A tyrosine on one of the target's helices marks the site, where it meets the third complementarity-determining region (CDR3) of a 119-residue nanobody. The target is a carboxymuconolactone decarboxylase-like domain-containing protein from Bacillota. All structures and binding effects described here are computed, not measured.

Target sequence: MNRESHTTTEQHLGRYKKGVGTYEEKMPAFSRTYNEFTDQCFKDGALSKKQKHLMALGMSVYAQDEYCIIYHTKGCVDHGASEEELLETIAVATAFGSGAAFSQGATLVQEAFGEFAKELQ

Starting nanobody: QLQLVESGGGLVQPGGSLRLSCEASGFTIDDYEMGWYRQAPGKQRELVAFIRPAGSANYADSVKGRFTISRDNAKNTVYLQMNSLRPEDTAIYYCAAERLGIFSYREYWGKGTPVTVSS

Structure prediction before any mutation:
Amino acid sequence: MNRESHTTTEQHLGRYKKGVGTYEEKMPAFSRTYNEFTDQCFKDGALSKKQKHLMALGMSVYAQDEYCIIYHTKGCVDHGASEEELLETIAVATAFGSGAAFSQGATLVQEAFGEFAKELQ
Amino acid sequence: QLQLVESGGGLVQPGGSLRLSCEASGFTIDDYEMGWYRQAPGKQRELVAFIRPAGSANYADSVKGRFTISRDNAKNTVYLQMNSLRPEDTAIYYCAAERLGIFSYREYWGKGTPVTVSS
């Protein structure tokens, strides 16, 4: 059971890493330019990196983009976001996306947070 | 040239301490998750510890309380302080850097530094 137990988070993250890596090999100038653009979007400024990832998480939940949900949940954890901050972000997204946003927040976001925040092994 | 260079390994008696260093060149570690892995003879490489860009760290159960990972972004260096060393800690220790960007995935590995714990 545990040997083949892959969460949606694990499956999506592995697929995302492979996909973006393969695309970058084939389209290096495009990928470099886009990564530089996003680096500007998410660097510390008036809003911290943490706050920017929380904003993007809410947008991703609203947009139903499961890859971006996982990506920005990881960004939130990497930059010190608390569980409470993620739950409030889901609530804000739900105010706009209703049950569809809540369904993603209640399932995929909480799963991804638990996996990224827990200790190794 | 993009590289990670480990140092600080060697021979030490059980109960001793070592401090490993890993210096990156050709890129900055600021947005990278940095980690230490180890591989003993005949075993698979295993994750020992990692440290997130914001500085929070996680450890394998086998090393919790004995090892401490830290990063110094200004020196572009990550460290592993290894205390209370045991013979089972004997391995080649590898530094790794990982960054998941929106349109890229970067992974770099050092060549490793050997650590031997024996009487």
């Amino acid at each position: 059971m545990n040997r083949e137990s892959h969460t949606t988070t694990e499956q999506h993250l592995g697929r995302y890493k492979k996909g973006v890596g393969t695309y970058e090999e084939k389209m290096p100038a495009f990928s470099r330019t886009y990564n530089e653009f996003t680096d500007q979007c998410f660097k510390d400024g008036a809003l911290s990196k943490k706050q920017k990832h929380l904003m993007a998480l809410g947008m991703s939940v609203y947009a139903q983009d499961e890859y971006c949900i996982i990506y920005h949940t990881k960004g939130c954890v990497d930059h010190g976001a608390s569980e409470e901050e993620l739950l409030e972000t889901i609530a804000v997204a739900t105010a706009f996306g209703s049950g569809a946003a809540f369904s993603q927040g209640a399932t995929l976001v909480q799963e991804a947070f638990g996996e990224f925040a827990k200790e190794l092994q | 040239q993009l590289q990670l260079v480990e140092s600080g390994g060697g021979l030490v008696q059980p109960g001793g301490s070592l401090r490993l260093s890993c210096e990156a060149s050709g890129f900055t570690i600021d947005d990278y998750e940095m980690g230490w892995y180890r591989q003993a003879p005949g075993k698979q490489r295993e994750l020992v510890a990692f440290i997130r860009p914001a500085g929070s760290a996680n450890y394998a159960d086998s090393v919790k309380g004995r090892f401490t990972i830290s990063r110094d972004n200004a020196k572009n260096t990550v460290y592993l302080q290894m205390n209370s060393l045991r013979p089972e800690d004997t391995a080649i220790y590898y530094c790794a850097a990982e960054r998941l960007g929106i349109f890229s995935y970067r992974e770099y590995w050092g060549k490793g530094t050997p650590v031997t714990v024996s009487s």

Numbering is sequential along each chain and follows no antibody scheme. That tyrosine, target Tyr71, forms a helical surface with Tyr16, Tyr34 and Asn35. The nanobody's CDR2 and nearby framework meet a second patch, comprising target Val77 to His79 and the C-terminal tail. Each candidate makes replacements in the parent sequence, the best nanobody so far, and these are carried forward only where stated.

The first candidate combines N58I and I102V. Binder Asn58 hydrogen-bonds to the backbone of target Lys118, while binder Ile102 rests against target Thr38 and Tyr71. If the nanobody takes on both replacements, its engagement is predicted to be impaired. No reliable binding mode emerges. Losing a polar anchor or shortening a hydrophobic side chain could each be responsible.

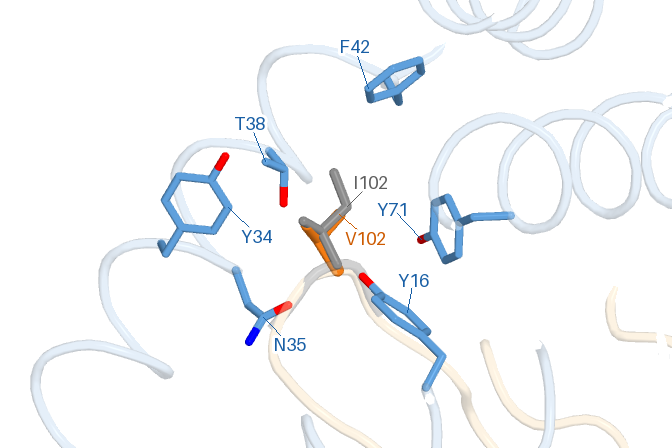
Binder I102V, with the old side chain gray and the new one orange, among target Tyr16, Thr38 and Tyr71 in blue. Each close-up shows one of several predicted models, with close polar atoms joined by dashes; only those that persist from model to model count as bonds in the text.

E33W and A54L alter CDR1 and CDR2. Binder Glu33 forms a salt bridge with target Lys74 but lies near the like-charged Asp78; binder Ala54 contacts target His79 and the Asp78 backbone. The nanobody bearing both is predicted to engage more tightly, and it becomes the parent sequence. Its Leu54 keeps the alanine's contacts, and its Trp33 finds no stable partner. Binder Asn58 shifts its hydrogen bond to target Leu120, and binder Asp61 gains a backbone bond to target Gln121. Relief of charge repulsion may contribute, although neither replacement is tested alone.

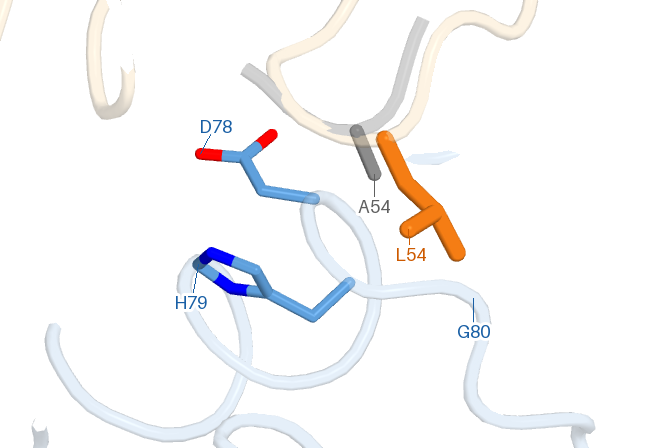
Binder A54L beside target Asp78, His79 and Gly80.

N58K and F103N change binder Asn58, which contacts target Glu119 and Leu120, and binder Phe103, which lies against target Phe30, Ser31 and Tyr34. When they are introduced, predicted binding is greatly weakened. The complex cannot be modelled with confidence. Asparagine is plausibly too small and polar for the aromatic patch, and lysine may fail to reproduce the bond to the tail.

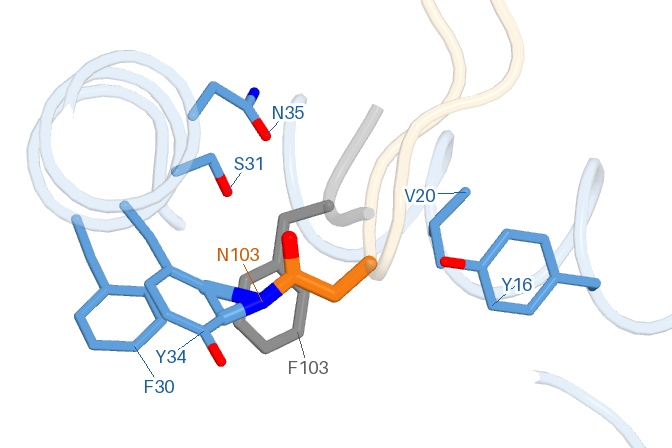
Binder F103N with target Phe30, Ser31 and Tyr34.

W33R replaces binder Trp33, which has no persistent contact, and S104G removes the binder serine that hydrogen-bonds to target Asn35. With this pair, engagement is expected to be impaired. Binder Arg33 pairs with target Glu119 but approaches the positive Lys74, binder Gly104 only grazes the target, and CDR2 loses hydrogen bonds to target Asp78 and Leu120. Either charge at binder position 33 thus meets a like charge, which may be one cost.

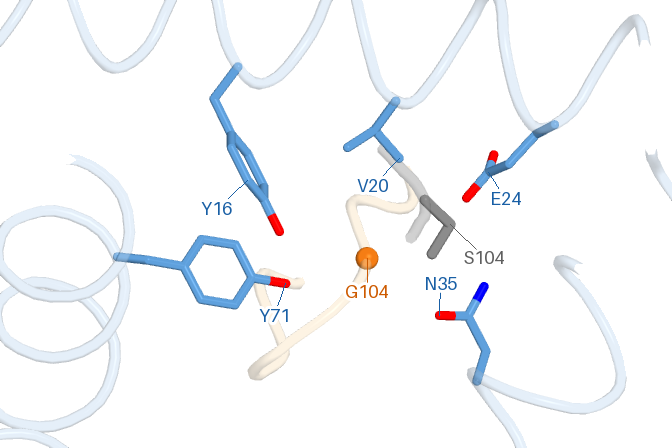
Binder S104G near target Val20, Glu24 and Asn35.

Y105F and R106Y affect binder Tyr105, which leans on target Lys17, and binder Arg106, which forms a salt bridge with target Glu24. This candidate is predicted to engage far less tightly than the parent sequence. It has no dependable placement on the target, so loss of the charge pair is only a possible cause.

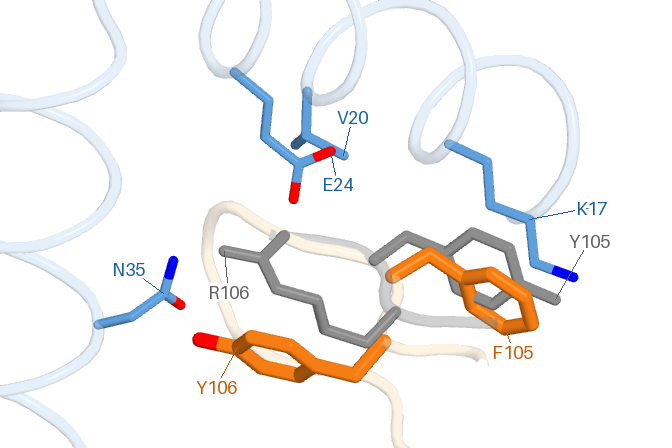
Binder Y105F and R106Y with target Lys17, Val20 and Glu24.

N58F removes the binder amide bonded to the backbone of target Leu120, and G101Y enlarges a binder glycine that skims target Tyr16, Asn35 and Tyr71. When both enter the parent sequence, modelled binding is weakened. Binder Tyr101 meets target Asn35, and binder Phe58 touches target Glu119 but lacks the hydrogen bond. Backbone bonds to target Asp78 and Gln121 also disappear. These losses may outweigh the gains, which include contacts from binder Trp33 to target Lys74 and Asp78.

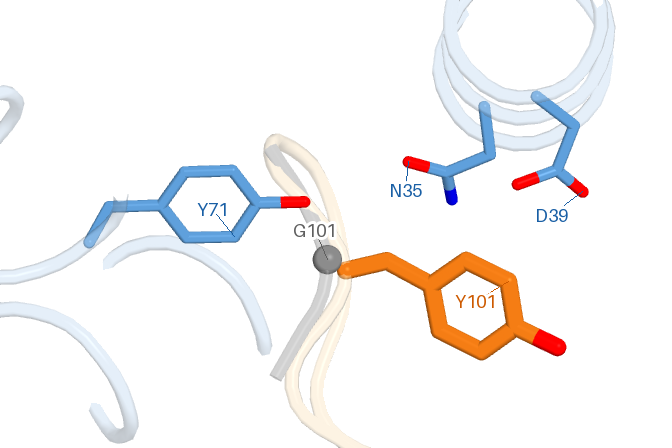
Binder G101Y beside target Asn35, Asp39 and Tyr71.

P53N and I102L exchange binder Pro53, which sits against target Asp78, and binder Ile102, which fits among target Tyr34, Thr38 and Tyr71. If the nanobody adopts them, engagement is predicted to be severely impaired. No convincing complex results. Proline may hold CDR2 in a useful shape, and leucine's different branching may fit less well, but the effects cannot be separated.

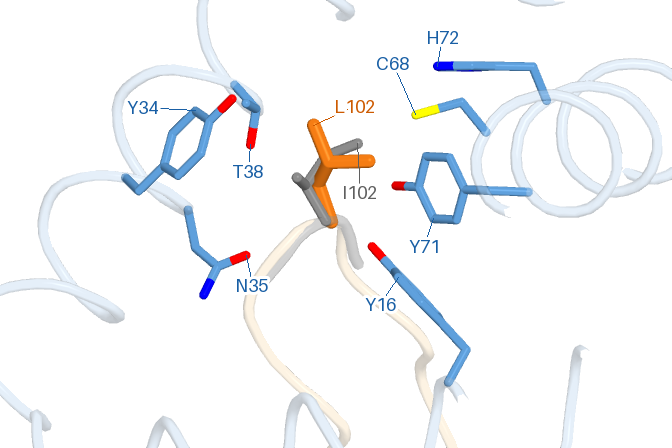
Binder I102L among target Tyr34, Thr38 and Tyr71.

I102F and F103M alter neighbors in CDR3, the isoleucine facing target Tyr34, Thr38 and Tyr71 and the phenylalanine facing target Phe30, Ser31 and Tyr34. The resulting nanobody is computed to engage about as tightly as the parent sequence, which is retained. Binder Phe102 additionally reaches target Phe42 and His72, while binder Met103 keeps its predecessor's contacts. Both positions appear to accept other large hydrophobic groups, though broader contact brings no clear gain here.

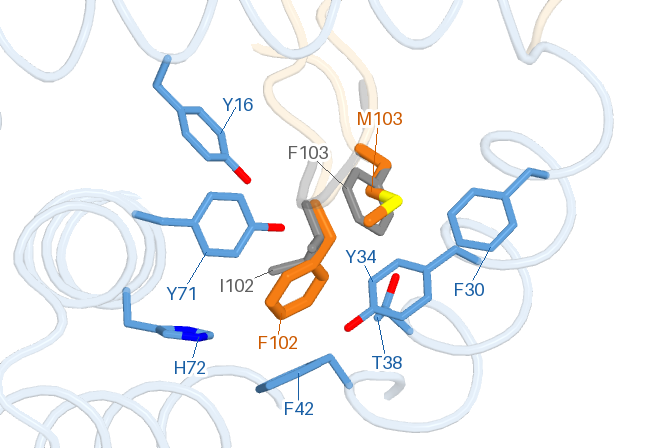
Binder I102F and F103M with target Phe30, Tyr34, Phe42 and Tyr71.

Y59V and G101V place valine at two lightly engaged binder positions: Tyr59 brushes target Leu120, and Gly101 brushes target Tyr16, Asn35 and Tyr71. On their introduction, predicted binding is weakened. Neither valine makes substantial contact. Binder Ile102 loses target Thr38, and binder Phe103 loses target Phe30 and Ser31, suggesting that a side chain branched next to the backbone at position 101 may unseat the loop.

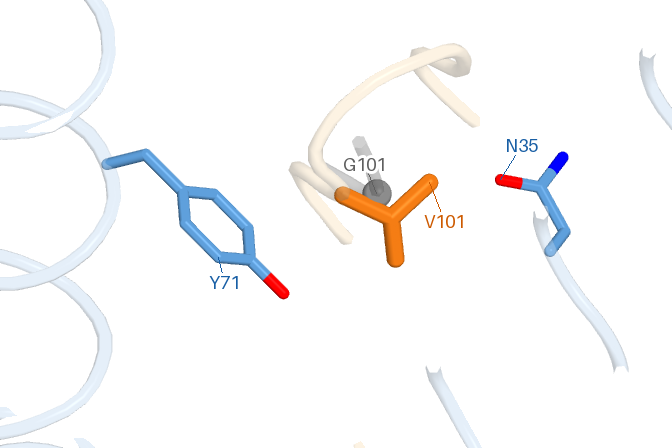
Binder G101V near target Asn35 and Tyr71.

D31Y and Y59L replace binder Asp31, the salt-bridge partner of target Lys49, and binder Tyr59, at the edge of target Leu120. With these replacements, engagement is expected to suffer. Binder Tyr31 lies against the lysine without complementing its charge, and binder Leu59 remains peripheral. The lost salt bridge is the simplest explanation, although Tyr59 may also support the nanobody's own structure.

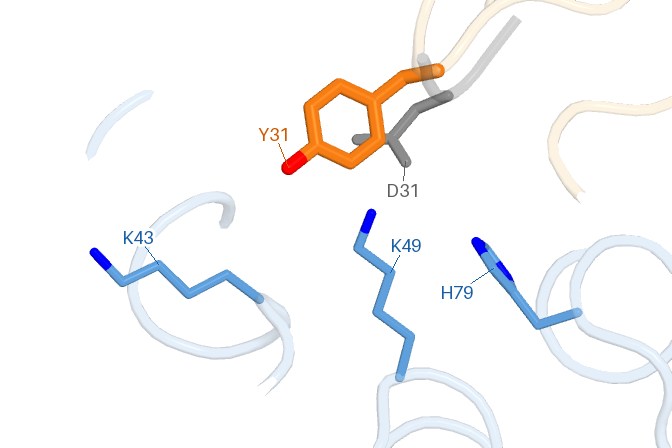
Binder D31Y with target Lys43, Lys49 and His79.

F50I and P53Y both fall in CDR2, where Phe50 supports target Leu120 and the proline abuts target Asp78. The nanobody bearing them is predicted to engage far less tightly than the parent sequence. Its position on the target is unresolved. A smaller platform for the tail, or a bulky ring in place of the compact proline, could disrupt this patch.

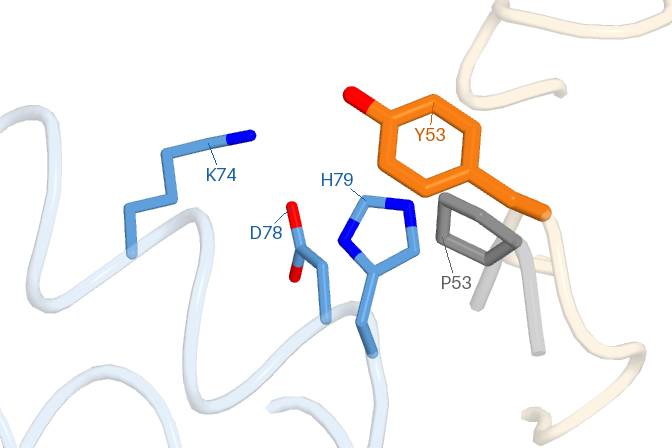
Binder P53Y beside target Lys74, Asp78 and His79.

L54A restores the starting residue at a binder position touching target Asp78 and His79, while F103M replaces the binder ring against target Phe30, Ser31 and Tyr34. When both are introduced, predicted binding is improved, and this candidate becomes the parent sequence. Binder Ala54 keeps the same contacts, so leucine's bulk seems unnecessary. Binder Met103 meets target Tyr23, Phe30 and Tyr34, and binder Ile102 gains a backbone hydrogen bond to target Tyr71. The flexible methionine may let CDR3 settle more closely, though the reversion may also contribute.

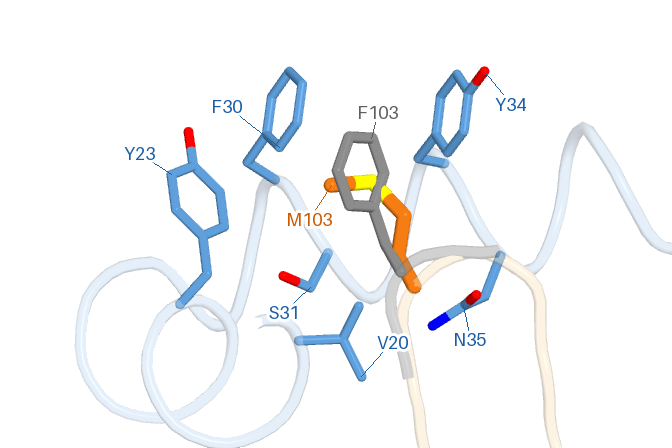
Binder F103M among target Tyr23, Phe30 and Tyr34.

Y105F and R106Y are now applied to the new parent sequence, whose Tyr105 and Arg106 still contact target Lys17 and Glu24, respectively. If it takes them on, engagement is predicted to be roughly preserved, and they are not kept. Binder Phe105 stays against target Lys17, although binder Glu98 loses its salt bridge there. Binder Tyr106 and Ser104 form hydrogen bonds to target Asn35 and Glu24, respectively, perhaps offsetting the lost charge pairs. The contrast with this pair's earlier result suggests that its cost depends on the surrounding sequence.

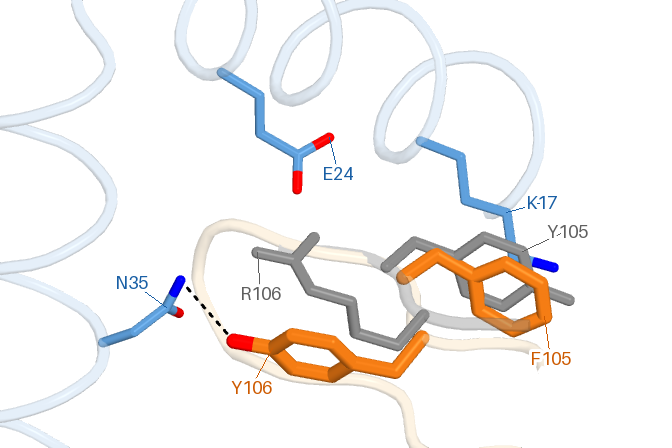
Binder Y105F and R106Y near target Lys17, Glu24 and Asn35.

G101Y and I102F enlarge binder Gly101, which makes only glancing contact, and binder Ile102, which lies against target Tyr34, Asn35, Thr38 and Tyr71. This nanobody is predicted to engage more tightly than the parent sequence and takes its place. Binder Tyr101 rests on target Asn35, binder Phe102 extends to target Cys68 while keeping the backbone hydrogen bonds, and binder Ser104 gains a bond to target Glu24. The rings probably fill the helical surface more completely. Each appears earlier in a pair that brings no gain, so the benefit may depend on context.

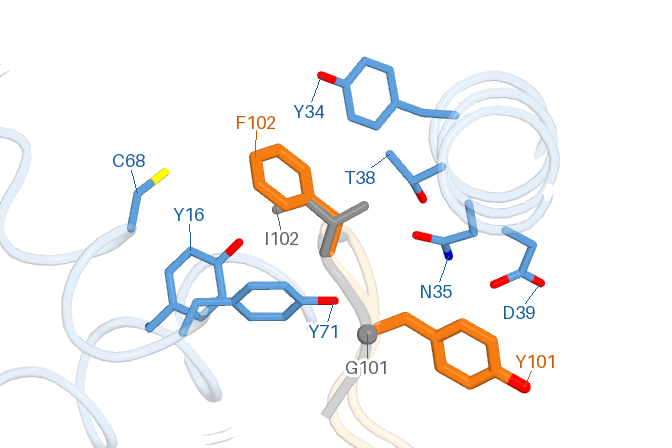
Binder G101Y and I102F with target Tyr34, Asn35, Cys68 and Tyr71.

F50G removes the binder ring beneath target Leu120, and R99E reverses the binder charge paired with target Asp39. When they are introduced, computed binding is sharply weakened. Neither new residue holds a lasting contact, and binder Asn58 and Asp61 lose their hydrogen bonds to the target's tail. A loosened tail and a broken salt bridge probably both matter.

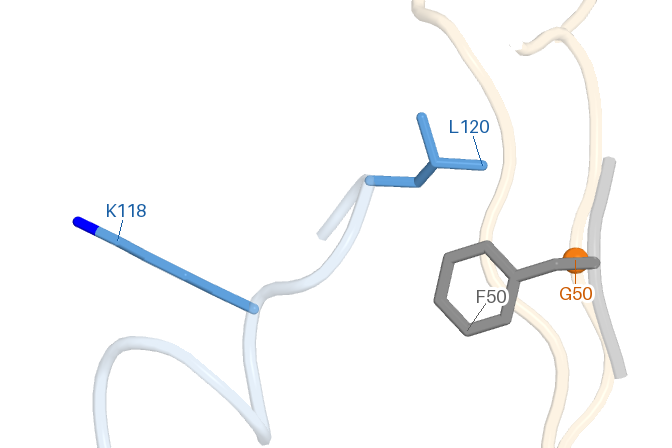
Binder F50G beside target Lys118 and Leu120.

Y101I and R106Y replace binder Tyr101, which covers target Asn35, and binder Arg106, which pairs with target Glu24. If the nanobody adopts both, engagement is predicted to be strongly impaired. Binder Ile101 still touches target Asn35, whereas binder Tyr106 scarcely reaches the target. Because R106Y is tolerated in one earlier setting, the lost salt bridge may not be the whole cause; isoleucine, branched like valine, may also suit position 101 poorly.

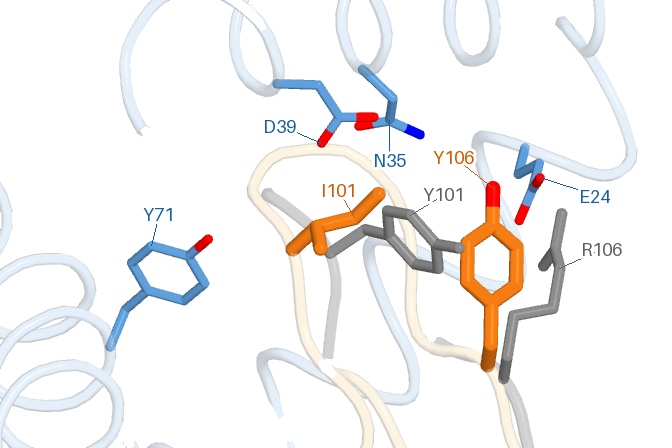
Binder Y101I and R106Y with target Glu24, Asn35, Asp39 and Tyr71.

The best design overall carries E33W, G101Y, I102F and F103M, with position 54 returned to alanine. It is predicted to bind far better than the starting nanobody, and its interface is modelled with confidence.

Final nanobody: QLQLVESGGGLVQPGGSLRLSCEASGFTIDDYWMGWYRQAPGKQRELVAFIRPAGSANYADSVKGRFTISRDNAKNTVYLQMNSLRPEDTAIYYCAAERLYFMSYREYWGKGTPVTVSS

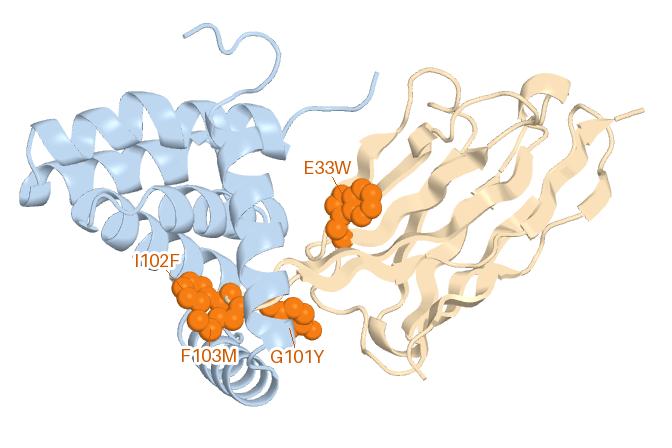
The final complex, with the target pale blue, the binder pale orange and side chains that differ from the start as orange spheres.

On the target's helical surface, the predictions favor large, largely hydrophobic CDR3 side chains: binder Tyr101 against target Asn35, binder Phe102 among target Tyr34, Thr38, Cys68 and Tyr71, and binder Met103 against target Phe30 and Tyr34. Hydrogen bonds from the loop's backbone and Ser104 accompany this packing. Around it, binder Asp31, Glu98, Arg99 and Arg106 complement target Lys49, Lys17, Asp39 and Glu24, respectively. At the second patch, the predictions favor binder Phe50 and Asn58 holding the target's tail, binder Pro53 against target Asp78, and an uncharged residue at binder position 33, with alanine sufficient at 54.

They disfavor candidates that put valine or isoleucine at binder position 101, shrink 102, make 103 small and polar, remove the ring at 50 or 59, replace Pro53 or Asn58, or give up the charge pairs at 31 or 99. Because every candidate carries two replacements, these preferences are inferred from combinations and may shift with the surrounding sequence.